The target is an exonuclease domain-containing protein, possibly a single domain of it.

Target sequence: MIVFLDFEASGLGKRGFPIEVGWVREDGAAEEHLIRPAPDWHEWDPEAERVHGIPLERLEREGEPHDAVARRMVEALAGHDLYASAPSWDGQWLSRLLRAAGLPRHALRLRDTEEAREAAALAALAEAGGDPARRGEVLRAVLDEVAEEARKAAPAHRALADARREMALLRGIDARVRRALDGAR

Starting minibinder sequence: SLREILRRMYKKAKRNRNNRLLYRIYAFARQLKKETGNDELDPESIFGDDFEDEEDEEEFRRFAR

Every structure and binding outcome here is a computational prediction, and none comes from an experiment.

The first mutant is K12N+N16D. In the binder's first helix, Lys12 forms salt bridges with the target's Glu114 and Glu118, while Asn16 hydrogen bonds to Glu115 and, through the backbone, to Arg111. The mutant is predicted to bind worse than the starting design. Asn12 loses the salt bridges, and Asp16 keeps the backbone bond but sets a negative charge beside Glu115. Both mutations probably make the binder a poorer match for this acidic patch.

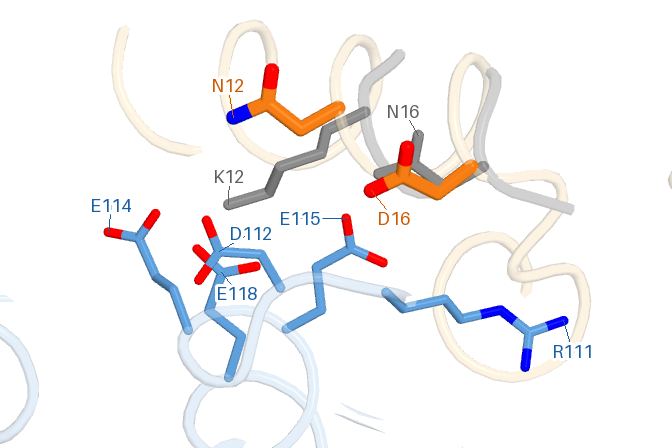
K12N+N16D near the target's Arg111, Glu114, Glu115 and Glu118, with old side chains in gray, new ones in orange and target residues in blue. These views use one predicted model apiece and draw its polar contacts as dashes; the description keeps to bonds found in a majority of the models.

N18W+F28W puts tryptophan at two sites. Asn18, in the loop between the binder's first two helices, hydrogen bonds to the target's Tyr83 and Glu115 and rests against Arg111. Phe28, in the second helix, packs against Leu122, Leu125, Arg135 and Leu139. The result is a large predicted loss. The mutant cannot be placed reliably on the target, so there are no new contacts to read. The bulky rings may not fit, though either one could be responsible.

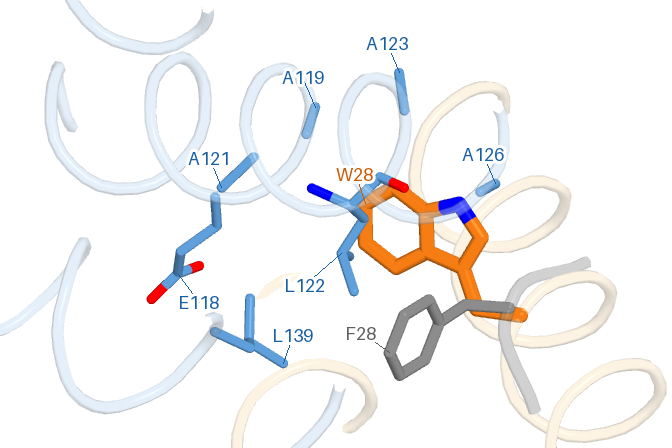
F28W, overlaid on the starting design's pose, with the target's Leu122, Ala126, Leu139 and their neighbors.

R24A shortens a side chain in the second helix that lies across the target's Ala119, Leu122 and Ala123. This mutant is expected to be a stronger binder, and it becomes the current lead. Ala24 still touches Ala119 and Leu122, and no contact is gained that would explain the improvement. Plausibly, a small, helix-favoring residue suits this nonpolar spot better than a long, flexible, charged one.

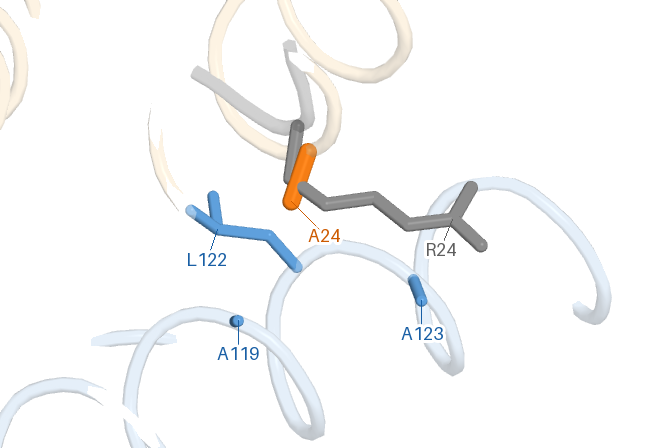
R24A beside the target's Ala119, Leu122 and Ala123.

Further along the second helix, E35R reverses the charge of Glu35, which forms a salt bridge with the target's Arg135. The predicted effect is strongly negative. Arg35 finds a hydrogen bond to the backbone of the target's Ala128, but it also sits close to Arg135. Turning attraction into repulsion likely costs far more than the new bond returns.

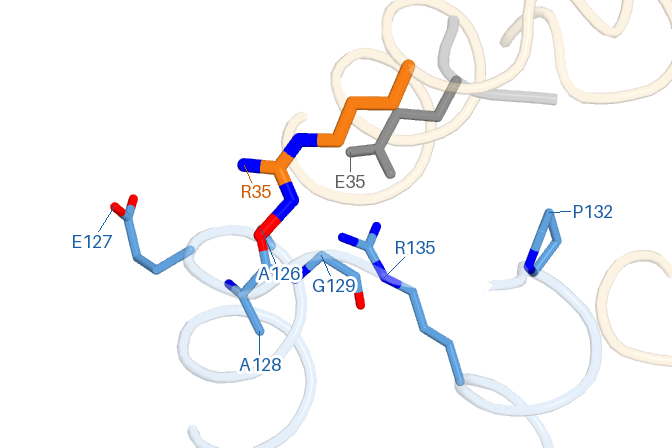
E35R with the target's Ala128, Pro132 and Arg135.

K12R swaps one basic residue for another where the binder's Lys12 pairs with the target's Glu114 and Glu118. Predicted binding is about the same, and the current lead stays. Arg12 preserves those salt bridges and the packing against Glu115, which suggests that positive charge on a long side chain matters more here than its exact shape.

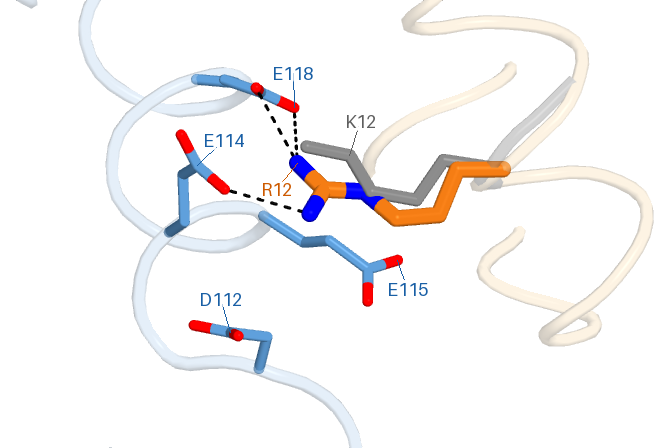
K12R facing the target's Glu114, Glu115 and Glu118.

R17Q+N18I alters adjacent residues in the binder's loop. Arg17 lies against the target's Arg109, despite their like charges, and makes a backbone hydrogen bond to Arg111. Asn18 bonds to Tyr83 and Glu115. The mutant is predicted to bind much worse, and no trustworthy bound arrangement emerges. Isoleucine cannot make asparagine's side-chain hydrogen bonds, and its branched shape may strain the loop, but Gln17 could share the blame.

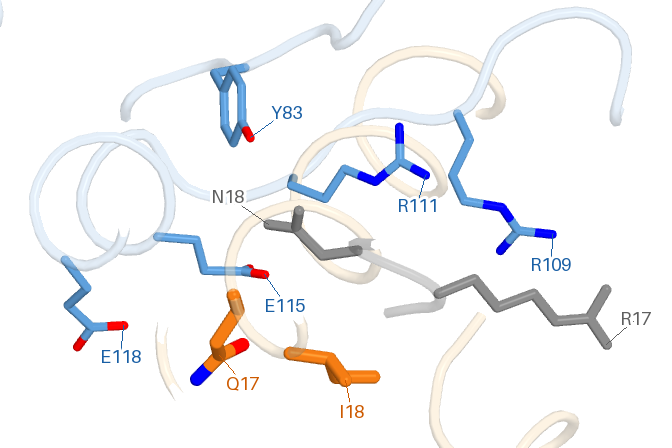
R17Q+N18I, overlaid on the current lead's pose, near the target's Tyr83, Arg109, Arg111 and Glu115.

In L6F+F28Y, the first helix's Leu6 only grazes the target's Leu122, whereas Phe28 is settled against Leu122, Leu125 and Arg135. Together the mutations are predicted to destabilize the complex severely. Phe6 remains marginal, Tyr28 keeps the old contacts and adds Ala126, and the binder's Leu2 loses touch with the target's Gly136. These shifts do little to explain so large a drop. A hydroxyl may be unwelcome among the leucines, or the ring at position 6 may disturb the binder's own packing.

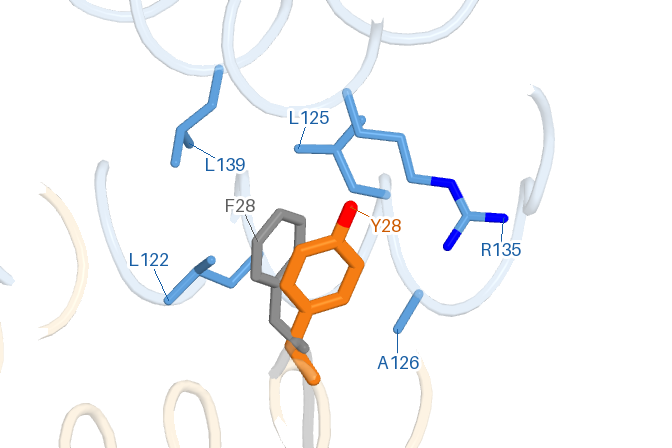
F28Y among the target's Leu122, Leu125, Ala126, Arg135 and Leu139.

N18H+L21H replaces the loop's Asn18, partner to the target's Tyr83 and Glu115, and the second helix's Leu21, which packs against Glu115, Glu118 and Ala119. This is expected to be a far weaker binder. His18 keeps a hydrogen bond to Glu115 but loses the one to Tyr83, and His21 adds one to Glu118. Nearby, the binder's Lys12 and Asn16 stop packing against Glu115. The polar rings may fit this closely packed region poorly even though they find bonding partners.

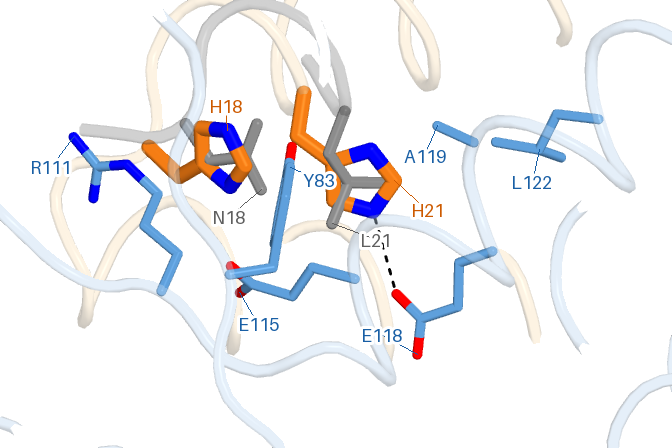
N18H+L21H around the target's Tyr83, Arg111, Glu115, Glu118 and Ala119.

I5Y+E52P combines a mutation in the first helix, where Ile5 packs against the target's Arg140, with one at Glu52, a loop residue with no consistent target contact. The pair brings a predicted gain and joins R24A in the current lead. Tyr5 covers Leu139 as well as Arg140. The second helix also adjusts: Ile25 meets the target's Leu122, Thr36 meets Pro132, and Phe28 trades Arg135 for Ala126. The tyrosine's broader packing is a plausible cause, but proline may help by stiffening its loop, and neither mutation is tested alone.

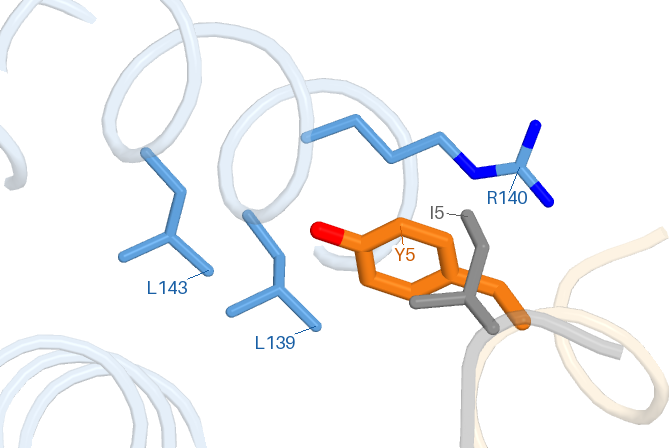
I5Y beside the target's Leu139, Arg140 and Leu143.

At the binder's N-terminus, S1N replaces a serine that makes a backbone hydrogen bond with the target's Arg140. The predicted effect is neutral, so Ser1 stays. Asn1 only brushes Arg140, suggesting that this bond at the often mobile end of a chain contributes little.

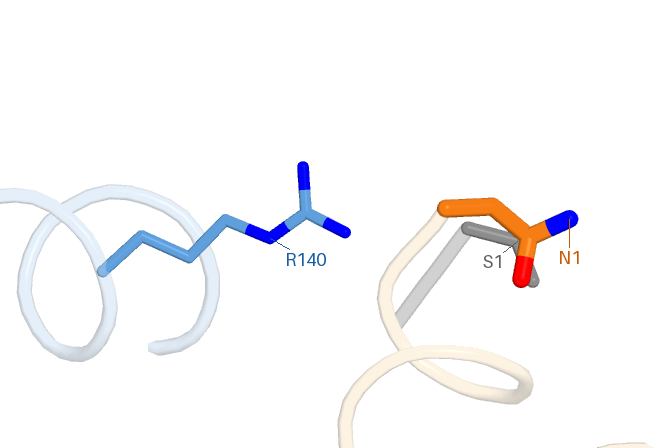
S1N next to the target's Arg140.

K12R+Y23L revisits Lys12, still paired with the target's Glu114 and Glu118, and also changes Tyr23, a second-helix residue with no lasting hold on the target. The mutant is predicted to bind about as well as the current lead, and neither mutation is kept. Arg12 again maintains the salt bridges and Leu23 stays out of the interface, so the target probably sees little difference.

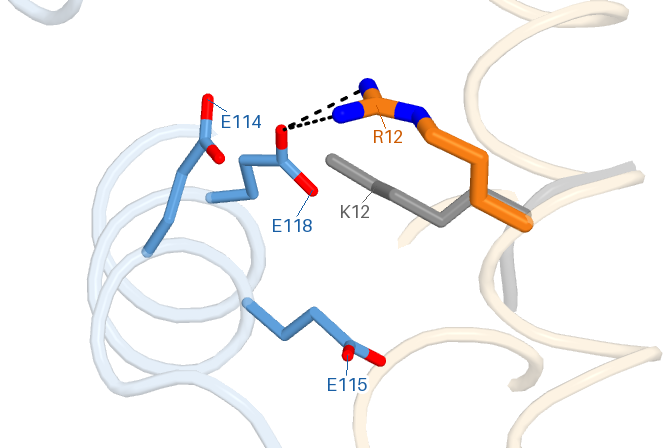
K12R with the target's Glu114, Glu115 and Glu118.

E35Q+R62Y neutralizes two charged binder residues. Glu35 forms a salt bridge with the target's Arg135, and Arg62, in the fourth helix, forms one with Asp81. The outcome is a predicted loss. Gln35 hydrogen bonds to Arg135 and touches Pro132, while Tyr62 has no steady contact with the target. A neutral hydrogen bond probably cannot make up for the lost charge pairs, though the cost cannot be divided between the sites.

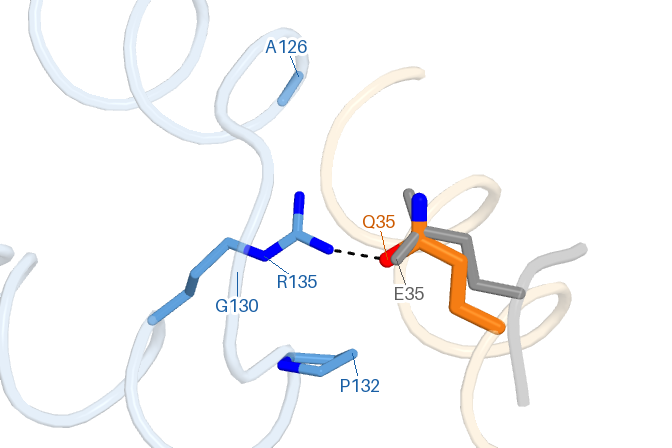
E35Q near the target's Pro132 and Arg135.

R17K+L21K introduces lysine in place of the loop's Arg17, which contacts the target's Arg109 and Arg111, and of Leu21, which rests on Glu115, Glu118 and Ala119. The combination is predicted to destabilize the complex. Lys17 keeps the backbone bond to Arg111 but leaves Arg109. Lys21 forms salt bridges with Glu115 and Glu118, yet it loses Ala119, and the binder's Lys12 no longer pairs with Glu118. The new charge may simply compete for an existing partner while giving up leucine's nonpolar fit.

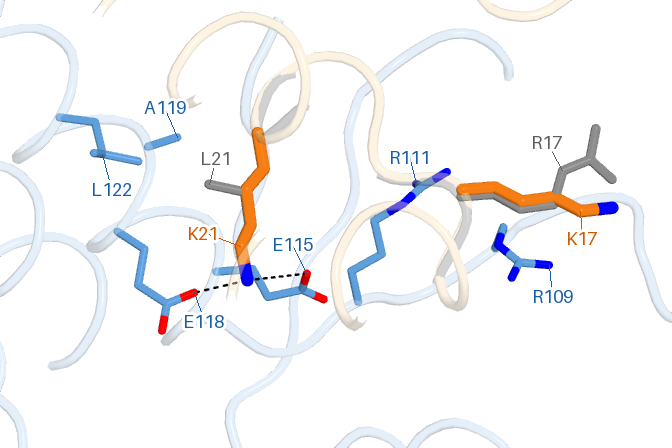
R17K+L21K with the target's Arg109, Arg111, Glu115, Glu118 and Ala119.

L32Q puts a polar side chain in the second helix where Leu32 packs against the target's Pro132 and Arg135. There is no clear predicted change, and the current lead keeps its leucine. Gln32 still lies against Arg135 and hydrogen bonds both to it and to the backbone of Pro132. Those bonds seem to compensate for the reduced nonpolar contact.

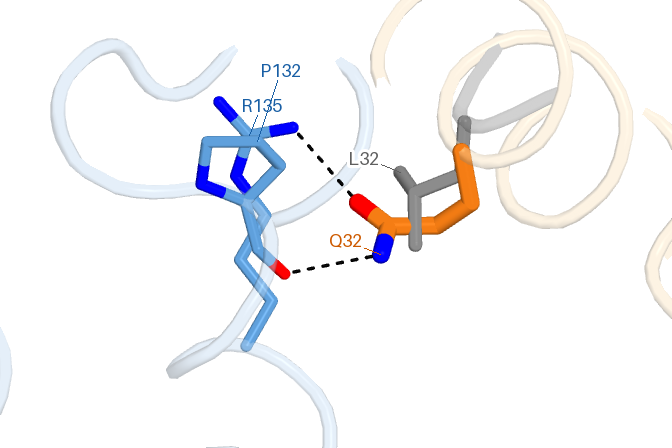
L32Q beside the target's Pro132 and Arg135.

I25P falls in the middle of the second helix, where Ile25 touches the target's Leu122. The mutant is expected to be a much weaker binder, and its position on the target is left uncertain. Proline lacks the backbone NH that a helix needs for hydrogen bonding, so it likely distorts the segment carrying the binder's Leu21, Ala24 and Phe28.

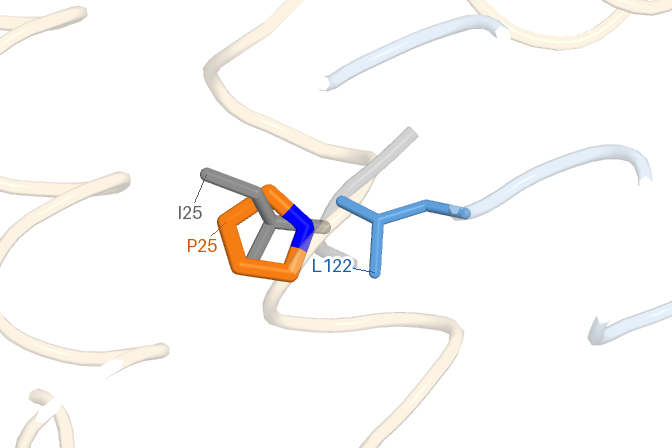
I25P next to the target's Leu122.

E44F changes Glu44, a residue in the binder's third helix with no regular target contact. Predicted binding is essentially unchanged, and the mutation is not carried forward. Phe44 does not engage the target either, presumably because it is too far away for its ring to be useful.

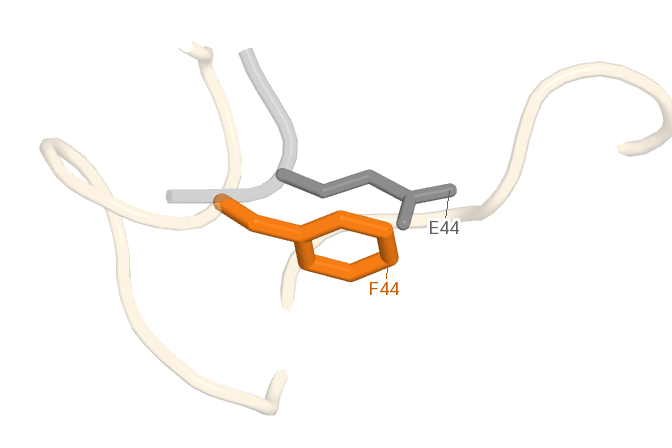
E44F, with no target residue close enough to be shown.

N18S+F28M shrinks one side chain and makes another more flexible. In the current lead, Asn18 packs against the target's Arg111 and bonds to Glu115, while Phe28 sits on Leu122, Leu125 and Ala126. The predicted effect is negative. Ser18 hydrogen bonds to Arg111 and Glu115, and Met28 touches the same residues as the phenylalanine, but the binder's Ile25 loses Leu122. The partners change little, so the cause may be a looser fit at either site.

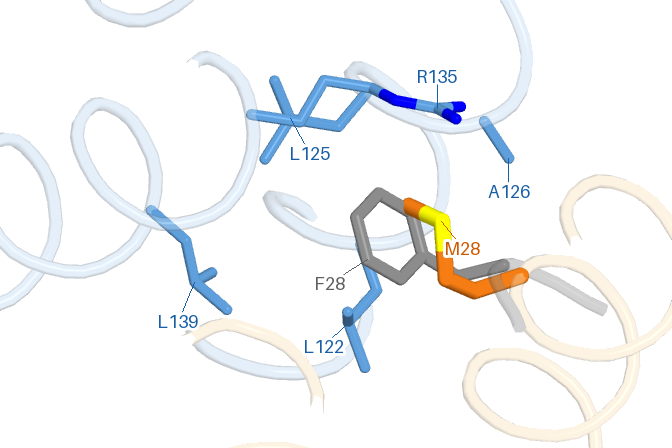
F28M among the target's Leu122, Leu125, Ala126, Arg135 and Leu139.

The best design overall is I5Y+R24A+E52P, which is predicted to bind far better than the starting minibinder and has a confidently modelled interface.

Final sequence: SLREYLRRMYKKAKRNRNNRLLYAIYAFARQLKKETGNDELDPESIFGDDFPDEEDEEEFRRFAR

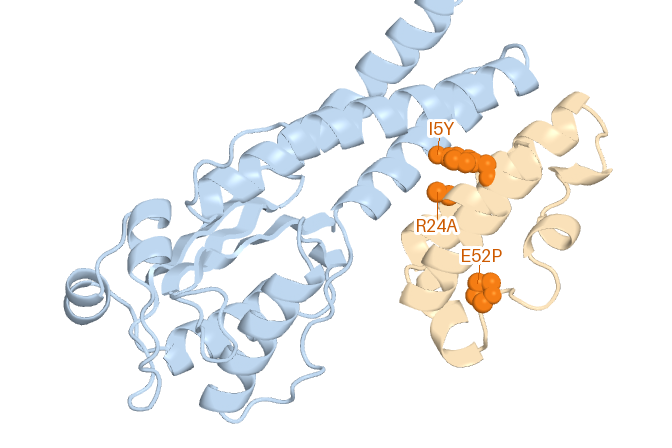
The final complex, with the target in pale blue, the binder in pale orange and the side chains that differ from the start as orange spheres.

For this target, the predictions favor a binder with a nonpolar center and well-matched charges around it. The center is the target's helical surface from Ala119 to Ala126, met by the binder's Leu21, Ala24, Ile25 and Phe28. Alanine is preferred to arginine at position 24. Leucine at 21 and phenylalanine at 28 look worth keeping, since every replacement comes with a predicted loss, although always alongside another mutation. Tyrosine at 5 extends the packing to the target's Leu139 and is favored together with proline at loop position 52.

Around that center, the predictions favor lysine or arginine at binder position 12 for the target's Glu114 and Glu118, and glutamate at 35 for Arg135. They also support keeping Asn16 and Asn18 beside the target's Glu115, and Arg62 opposite Asp81, though that evidence comes only from double mutants. Position 32 accepts leucine or glutamine, and the substitutions tried at 1, 23 and 44 make little difference. The changes to avoid are a positive charge facing the target's Arg135, proline within the binder's second helix and, more tentatively, an acid beside Glu115 or a bulkier residue at loop position 18.